The site on this target, an XRE family transcriptional regulator from Sphingomonadales, mixes greasy helical surface with acidic side chains and glycine-rich turns. An antibody has to cover the hydrophobic parts without stranding the polar groups between them. None of the antibodies here has been made or assayed, so every structure and binding effect is a prediction.

Target sequence: MSGSRTITRDDDRLDNVHPGSILREDFLIGGEIPVEEVVEGAGIASERIEAILAEQAPVDANIDLRLARYFGISEGFFLGLQIDFDLEEERRAHGDELARIVTRAA

Starting antibody Fv: VH: QVQLVESGGVVVQPGGSLRLSCAASGFTFSRYAMHWVRQAPGKGLEWVSLIFPKGVLKHYSDSVKGRFTISRDNSKNSLYLQMNSLRTEDTALYYCAKNPHPFGDDDYFDAWGQGTLVTVSS VL: QSVLTQPPSASGTPGQRVTISCSGSSANIGRYYVNWYQHLPGTAPKLLIYSNNNRPSGVPDRFSGSKSGTSASLAISGLQSEDEADYYCAALDGYISWVFGGGTKLTVL

Predicted complex (target, then binder):
Amino acid sequence: MSGSRTITRDDDRLDNVHPGSILREDFLIGGEIPVEEVVEGAGIASERIEAILAEQAPVDANIDLRLARYFGISEGFFLGLQIDFDLEEERRAHGDELARIVTRAA
Amino acid sequence: QVQLVESGGVVVQPGGSLRLSCAASGFTFSRYAMHWVRQAPGKGLEWVSLIFPKGVLKHYSDSVKGRFTISRDNSKNSLYLQMNSLRTEDTALYYCAKNPHPFGDDDYFDAWGQGTLVTVSS
Amino acid sequence: QSVLTQPPSASGTPGQRVTISCSGSSANIGRYYVNWYQHLPGTAPKLLIYSNNNRPSGVPDRFSGSKSGTSASLAISGLQSEDEADYYCAALDGYISWVFGGGTKLTVL
Repeated sequence: MSGSRTITRDDDRLDNVHPGSILREDFLIGGEIPVEEVVEGAGIASERIEAILAEQAPVDANIDLRLARYFGISEGFFLGLQIDFDLEEERRAHGDELARIVTRAA
Repeated sequence: QVQLVESGGVVVQPGGSLRLSCAASGFTFSRYAMHWVRQAPGKGLEWVSLIFPKGVLKHYSDSVKGRFTISRDNSKNSLYLQMNSLRTEDTALYYCAKNPHPFGDDDYFDAWGQGTLVTVSS
Repeated sequence: QSVLTQPPSASGTPGQRVTISCSGSSANIGRYYVNWYQHLPGTAPKLLIYSNNNRPSGVPDRFSGSKSGTSASLAISGLQSEDEADYYCAALDGYISWVFGGGTKLTVL
């Protein structure tokens, strides 16, 4: 994915998009799909999926591939959201440190 | 029958701002991801932006990110594109488009509007 | 410099078979389905082929699609005068972004 999200200010941190929020709001709630169907259908342990929906655990490659198969969406969708979330969290937390790193000369 | 009707395209100066609207009917708007796609004169189609049904997830092409903002009002069945810092290369016919299914078929657009023309010229 | 490369034009006579190529990369066509749109000037674009080779309702079976590696092809058999249009391939490029080909203007002679 070449496109990144619009740059957000620190006071907009609540707008960082965890993949769990998209899974919860747009897939489960919006699709009227009970979490139990995802546990059984995608073979994801209940405690794992609930932690993701609560935005307290990351999506990894295994979860992404299972969700992709179950929902019929492109592989890497949720993992891509996770990567973008992690990068933005890191920029918010350590942006000053990162800005001091000097690019290696070719 | 699905209908998408864009409006708001006018002539504006470089550096100006403009807001486009798209009125949707014939489907449950709030359940579908929506897109803007544009076509510059004499050129091909270019994807511009995406917004998910709840309006939380938004994404932009590199050519517009930081200048354009997509939004939606599900109570009014309306999609919007706020365009700031307009450039001459933003001159195009702007279409709104929808995905064919809430999930599972999220990589193509099954319905398009007729477009609204934005001309950015001095 | 579109991300997906199509020939800028193609032509044929009524009844012929014409193919339109679409070349991409591992970031798009190599990983994701290819879709095709027909665009008649002055009208909204129309979905012609989705998921490499499926036709939506109302699209004649003389339109077909295929994909191999990082390339895709649209074939139109039994060419008719109303097939004169612009044709675009499209795909995801990354997990949440879309790219189109530069378009092919098909002329029916």

Residues are numbered sequentially along each chain. Each step modifies the running best, initially this starting design, and is compared with it.

## Step 1: Heavy-chain 54 and 105

Glycine goes in place of both heavy-chain Lys54 and Asp105. The lysine lies against target Glu25 and Asp26, with its backbone hydrogen-bonded to Asp26, while the aspartate has no steady contact.

Predicted binding is stronger, and both glycines are kept. The pose shifts: Gly54 retains the backbone bond, heavy-chain Gly55 adds another to Asp26, and Gly105 grazes target Gly72 and Ile73. Glycine may let CDR-H2 wrap around Asp26, and losing a negative charge may suit this acidic target, but the two effects cannot be separated.

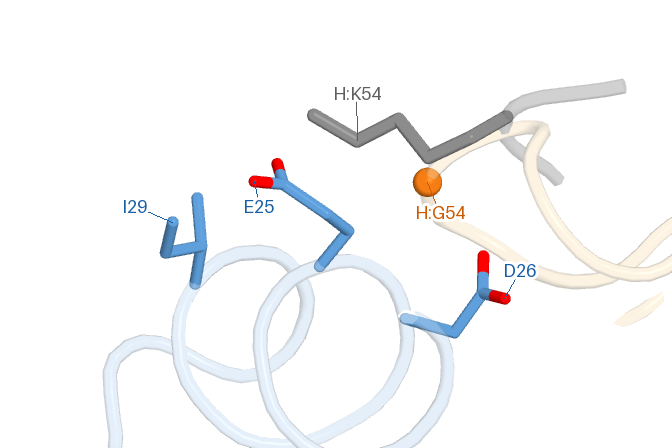
Glycine in place of heavy-chain Lys54 near target Glu25 and Asp26, with the old side chain gray, the new residue orange and target residues blue. These views use one predicted model apiece and draw its polar contacts as dashes; the text follows the consensus of the predictions, so the two can differ.

## Step 2: Heavy-chain 103

Next comes tryptophan in place of heavy-chain Phe103, a CDR-H3 residue resting on target Phe27, Gly31, Ile33 and Phe71.

The substitution is predicted to stabilize the complex and joins the running best. Tryptophan keeps the three hydrophobic partners and hydrogen-bonds to the backbone of target Asp26. Its advantage is probably a broad ring that also carries an NH donor.

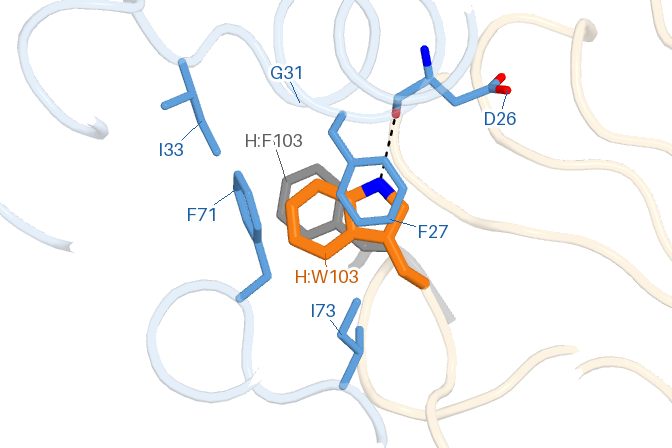
Tryptophan in place of heavy-chain Phe103, with target Asp26, Phe27, Ile33 and Phe71.

## Step 3: Heavy-chain 52 and 57

This step puts glutamate in place of heavy-chain Phe52 and proline in place of heavy-chain Leu57. Phe52 contacts target Asp26, Phe27 and Phe77. Leu57 covers target Ile22, Phe77 and Leu81, and its backbone bonds to Asp26.

The variant scores far below the running best and is dropped. It cannot be placed reliably on the target. Either substitution could be responsible, since glutamate brings negative charge toward Asp26 and proline has no backbone NH to donate.

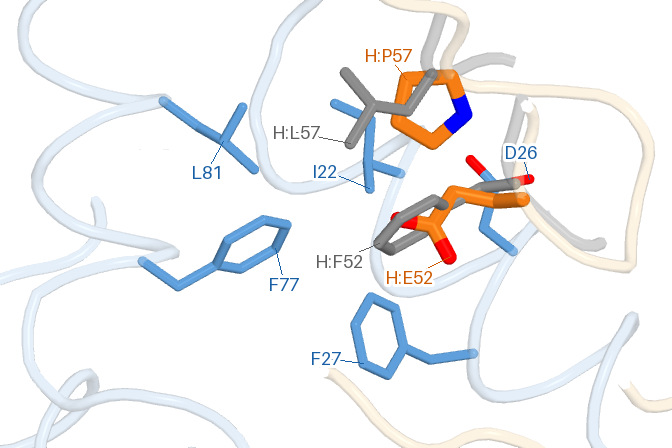
Glutamate and proline in place of heavy-chain Phe52 and Leu57, laid onto the earlier pose near target Ile22, Asp26 and Phe77.

## Step 4: Heavy-chain 99 and 106

In CDR-H3, leucine goes in place of heavy-chain Asn99, which has no stable target contact, and serine in place of heavy-chain Asp106, which only brushes target Ser74.

Together they are expected to help, and both are carried forward. Neither new residue holds on to the target, but heavy-chain His101 gains hydrogen bonds to the backbone of target Phe71 and Gly72, while light-chain Tyr32 loosens from Ser74. The benefit may be indirect, through loop shape or reduced negative charge.

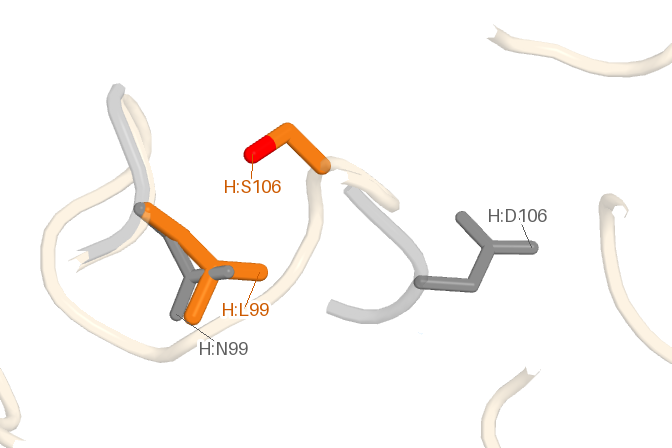
Leucine and serine in place of heavy-chain Asn99 and Asp106, with the old binder laid onto the new pose and no target residue near enough to draw.

## Step 5: Heavy-chain 105 and light-chain 32

Tyrosine goes in place of heavy-chain Gly105, and glycine in place of light-chain Tyr32. The old residues merely skim the target, the first at Gly72 and Ile73, the second at Ser74.

Predicted binding is much weaker, so neither is kept. Tyr105 settles on Gly72 and Ile73, but the pose moves, heavy-chain His101 loses its bonds, and heavy-chain Leu57 leaves target Leu81. Moving bulk between the loops apparently disrupts more than it adds.

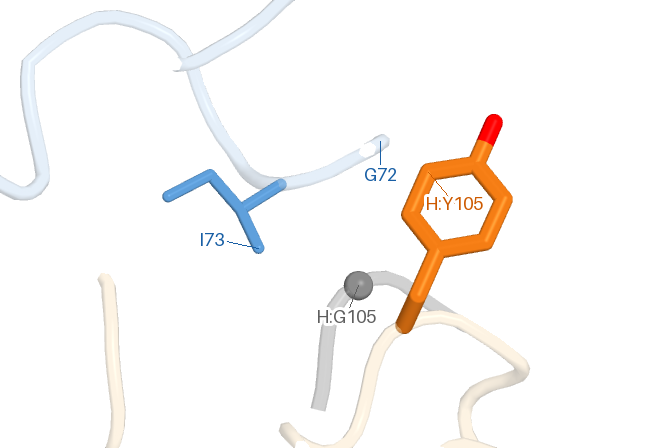
Tyrosine in place of heavy-chain Gly105, beside target Gly72 and Ile73.

## Step 6: Heavy-chain 103

Now tyrosine is tried in place of heavy-chain Trp103, which spans target Phe27, Ile33 and Phe71 and bonds to the Asp26 backbone.

This is predicted to be harmful, and tryptophan stays. Tyrosine still touches Phe27 and bonds to the backbone of target Phe27 and Gly31, but gives up Ile33 and Phe71. The new bonds seem unable to repay the lost hydrophobic contact.

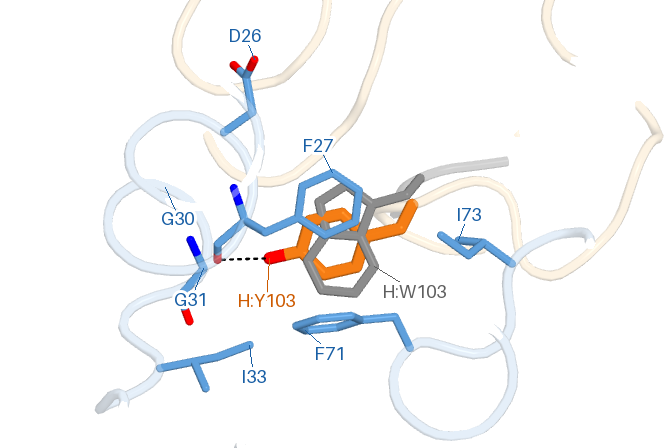
Tyrosine in place of heavy-chain Trp103, with target Phe27, Gly31, Ile33 and Phe71.

## Step 7: Heavy-chain 54 and 59

The substitutions are histidine in place of heavy-chain Gly54, whose backbone bonds to target Asp26, and glutamine in place of heavy-chain His59, which has no lasting contact.

The pair scores below the running best and is set aside. His54 keeps the bond and reaches target Glu25, and Gln59 meets target Arg5. However, the pose shifts and heavy-chain Gly55 loses its bond to Asp26. That bond was also absent with Lys54, hinting that a side chain here alters the turn.

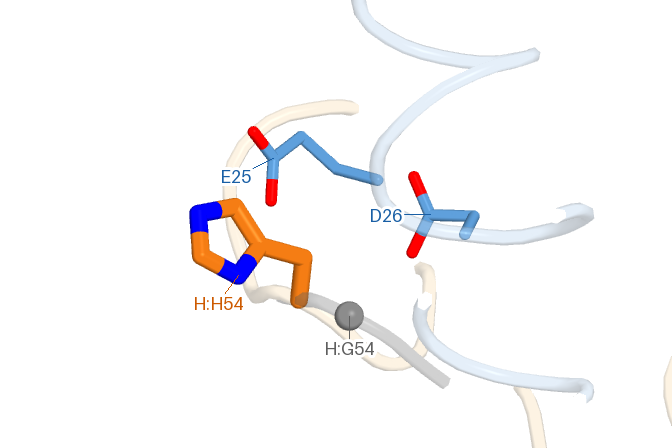
Histidine in place of heavy-chain Gly54, near target Glu25 and Asp26.

## Step 8: Heavy-chain 105

Threonine goes in place of heavy-chain Gly105, which lightly touches target Gly72 and Ile73.

The substitution is predicted to be harmless but no improvement, so glycine remains. Threonine forms hydrogen bonds with target Ser74 and leans on Phe77. These may only offset the cost of stripping water from polar groups.

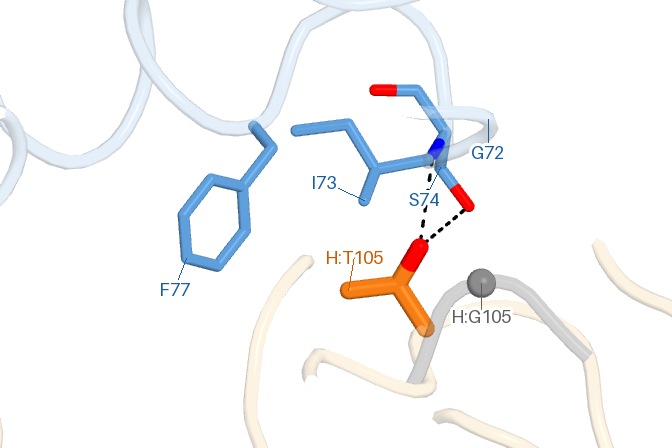
Threonine in place of heavy-chain Gly105, with target Ser74 and Phe77.

## Step 9: Heavy-chain 57

Isoleucine is tried in place of heavy-chain Leu57, the residue covering target Ile22, Phe77 and Leu81 and bonding to Asp26 through its backbone.

This is predicted to destabilize the complex severely and is discarded. No trustworthy pose emerges, so contacts cannot explain the loss. Isoleucine branches closer to the backbone than leucine, which may spoil the fit despite their similar hydrophobicity.

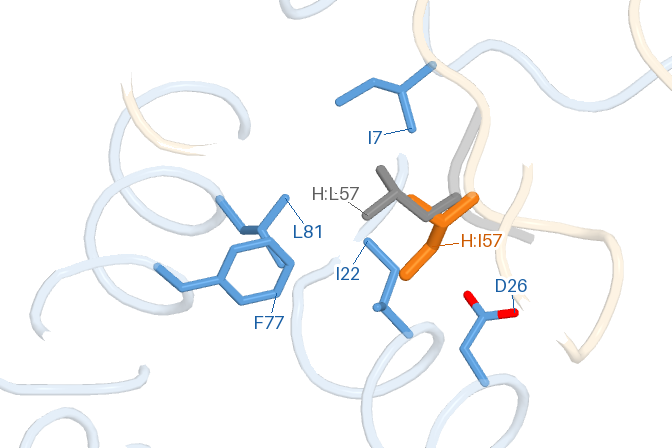
Isoleucine in place of heavy-chain Leu57, laid onto the earlier pose near target Ile22, Phe77 and Leu81.

## Step 10: Heavy-chain 54 and light-chain 95

Histidine in place of heavy-chain Gly54, a backbone partner of target Asp26, is combined with glutamate in place of light-chain Tyr95. This CDR-L3 tyrosine lies across target Phe77, Gly80, Leu81 and Asp84, hydrogen-bonding to Asp84 and the Gly80 backbone.

The combination is expected to hurt badly and is not kept. Its placement on the target is uncertain. Glutamate removes the ring and could repel Asp84, though histidine may share the blame.

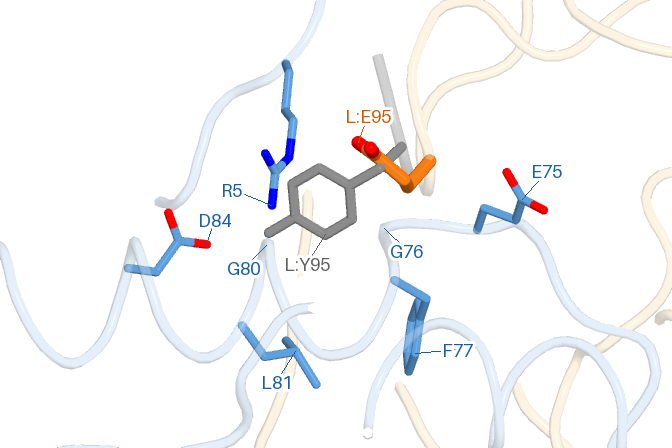
Glutamate in place of light-chain Tyr95, with target Phe77, Gly80, Leu81 and Asp84.

## Step 11: Heavy-chain 30

In CDR-H1, tyrosine goes in place of heavy-chain Ser30, which just reaches target Gly30.

Predicted binding is essentially unchanged, and serine stays. Tyrosine rests against target Glu32 and hydrogen-bonds to it, but such contacts at the rim probably compete with water and gain little.

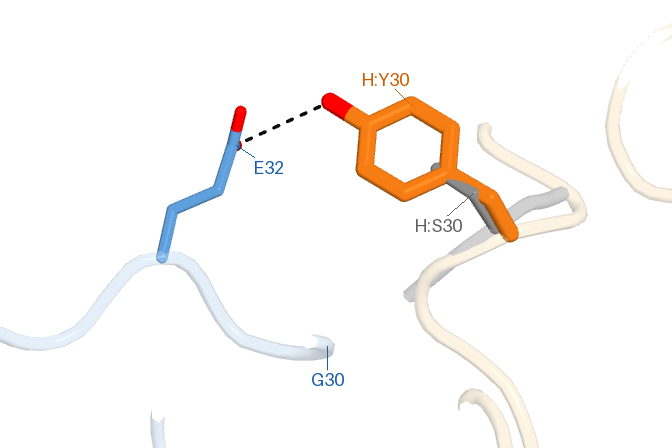
Tyrosine in place of heavy-chain Ser30, near target Gly30 and Glu32.

## Step 12: Heavy-chain 53 and light-chain 32

Alanine goes in place of heavy-chain Pro53, which grazes target Asp26 and Gly30, and asparagine in place of light-chain Tyr32, which grazes target Ser74.

The result scores below the running best, so both are dropped. The new residues make the same faint contacts, and the light chain picks up target Glu75 and Gly76. Yet heavy-chain Leu57 leaves target Leu81, and hydrogen bonds to target Gly72 and Gly80 disappear. One or both old residues may position their neighbours.

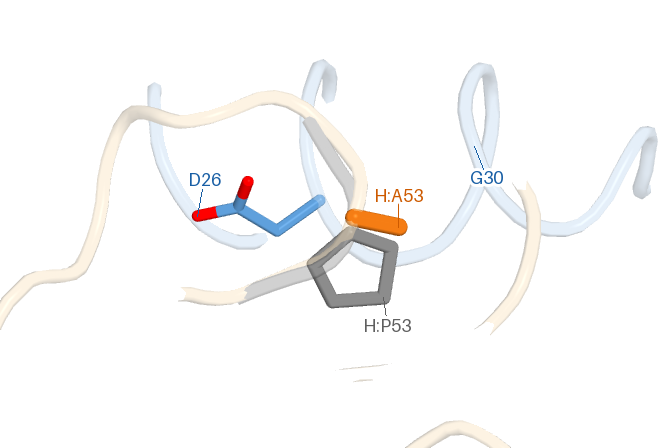
Alanine in place of heavy-chain Pro53, beside target Asp26 and Gly30.

## Step 13: Heavy-chain 105 and light-chain 95

Glutamine in place of heavy-chain Gly105 accompanies serine in place of light-chain Tyr95. The glycine skims target Gly72 and Ile73, while the tyrosine engages target Phe77, Gly80, Leu81 and Asp84.

The pair is predicted to be harmful and is not adopted. Gln105 contacts Ile73 and bonds to target Ser74, but Ser95 only brushes Ser74, and heavy-chain Leu57 loses Leu81. The uncovered helix is a likely cause, although neither substitution is tested alone.

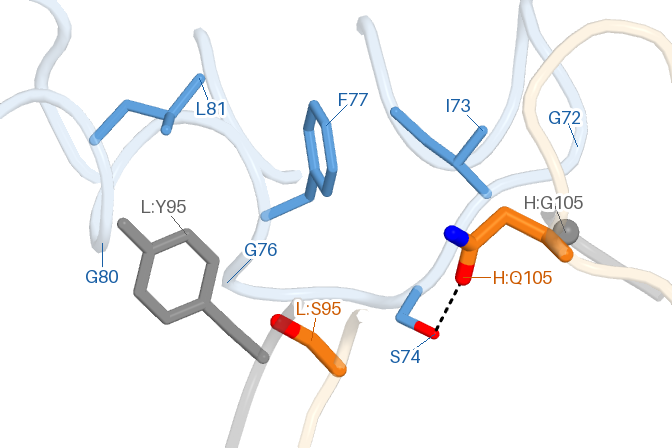
Serine in place of light-chain Tyr95 and glutamine in place of heavy-chain Gly105, with target Ile73, Ser74, Phe77 and Leu81.

## Step 14: Heavy-chain 103

Leucine goes in place of heavy-chain Trp103, whose partners are target Phe27, Ile33, Phe71 and the Asp26 backbone.

Predicted binding weakens, and tryptophan is retained. Leucine reaches only Phe27. The pose shifts, and heavy-chain His101 loses its bonds, although heavy-chain Gly105 gains one to target Gly72. Leucine appears too small for this patch, and its side chain cannot hydrogen-bond.

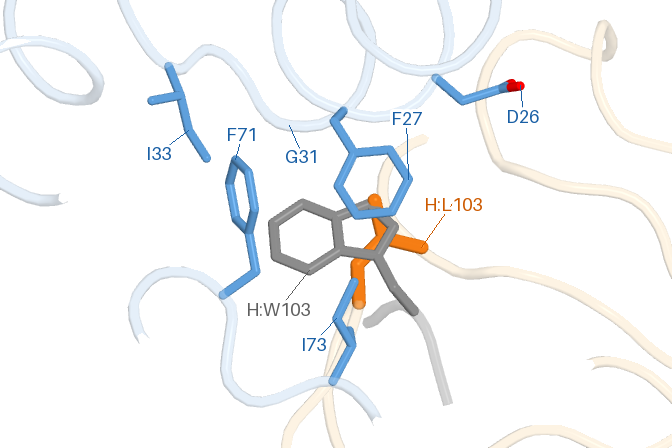
Leucine in place of heavy-chain Trp103, with target Phe27, Ile33 and Phe71.

## Step 15: Heavy-chain 56

Arginine is tried in place of heavy-chain Val56, which sits on target Ile22 and Glu25 and bonds to Asp26 through its backbone.

The substitution is expected to hurt, so valine stays. Arginine bonds to target Ser21 but comes close to target Arg24, and heavy-chain residues 55 to 57 all lose their bonds to Asp26. Local repulsion and a disturbed turn probably outweigh any attraction to the acidic surface.

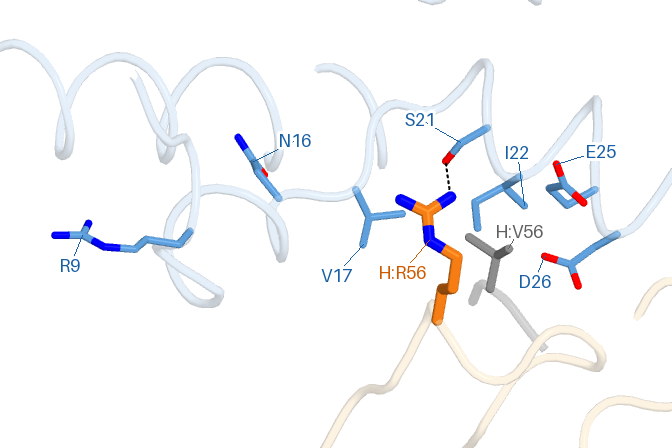
Arginine in place of heavy-chain Val56, near target Ser21, Ile22, Glu25 and Asp26.

## What this target wants

The best design is the one from step 4, carrying heavy-chain Gly54, Leu99, Trp103, Gly105 and Ser106. It scores far above the start, and its interface is predicted with confidence.

Final sequence: VH: QVQLVESGGVVVQPGGSLRLSCAASGFTFSRYAMHWVRQAPGKGLEWVSLIFPGGVLKHYSDSVKGRFTISRDNSKNSLYLQMNSLRTEDTALYYCAKLPHPWGGSDYFDAWGQGTLVTVSS VL: QSVLTQPPSASGTPGQRVTISCSGSSANIGRYYVNWYQHLPGTAPKLLIYSNNNRPSGVPDRFSGSKSGTSASLAISGLQSEDEADYYCAALDGYISWVFGGGTKLTVL

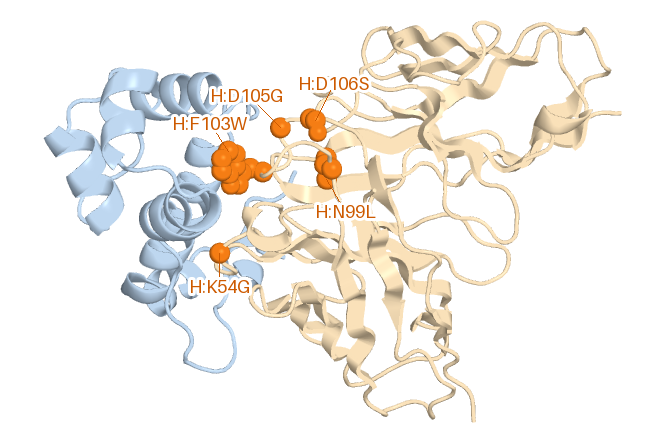
The final complex, with the target pale blue, the antibody pale orange and side chains that differ from the start as orange spheres.

The predictions favor a CDR-H2 turn in which heavy-chain Gly54, Gly55, Val56 and Leu57 offer backbone hydrogen bonds to target Asp26. Around it, heavy-chain Phe52, heavy-chain Leu57 and light-chain Tyr95 share target Phe77, with the tyrosine also bonding to Gly80 and Asp84. Position 57 appears to need leucine's particular shape. The case for aromatic rings at 52 and 95 rests on their contacts and on paired substitutions.

In CDR-H3, they favor tryptophan at heavy-chain 103 over phenylalanine, tyrosine or leucine, a small residue at 105, and His101 positioned against the backbone of target Phe71 and Gly72. At the rim, heavy-chain Arg31 forms a salt bridge with target Glu32.

They argue against arginine at heavy-chain 56 and, less directly, against acidic residues facing target Asp26 or Asp84. New contacts at the edges bring no predicted gain by themselves here, and are a poor trade for the central packing and backbone bonds.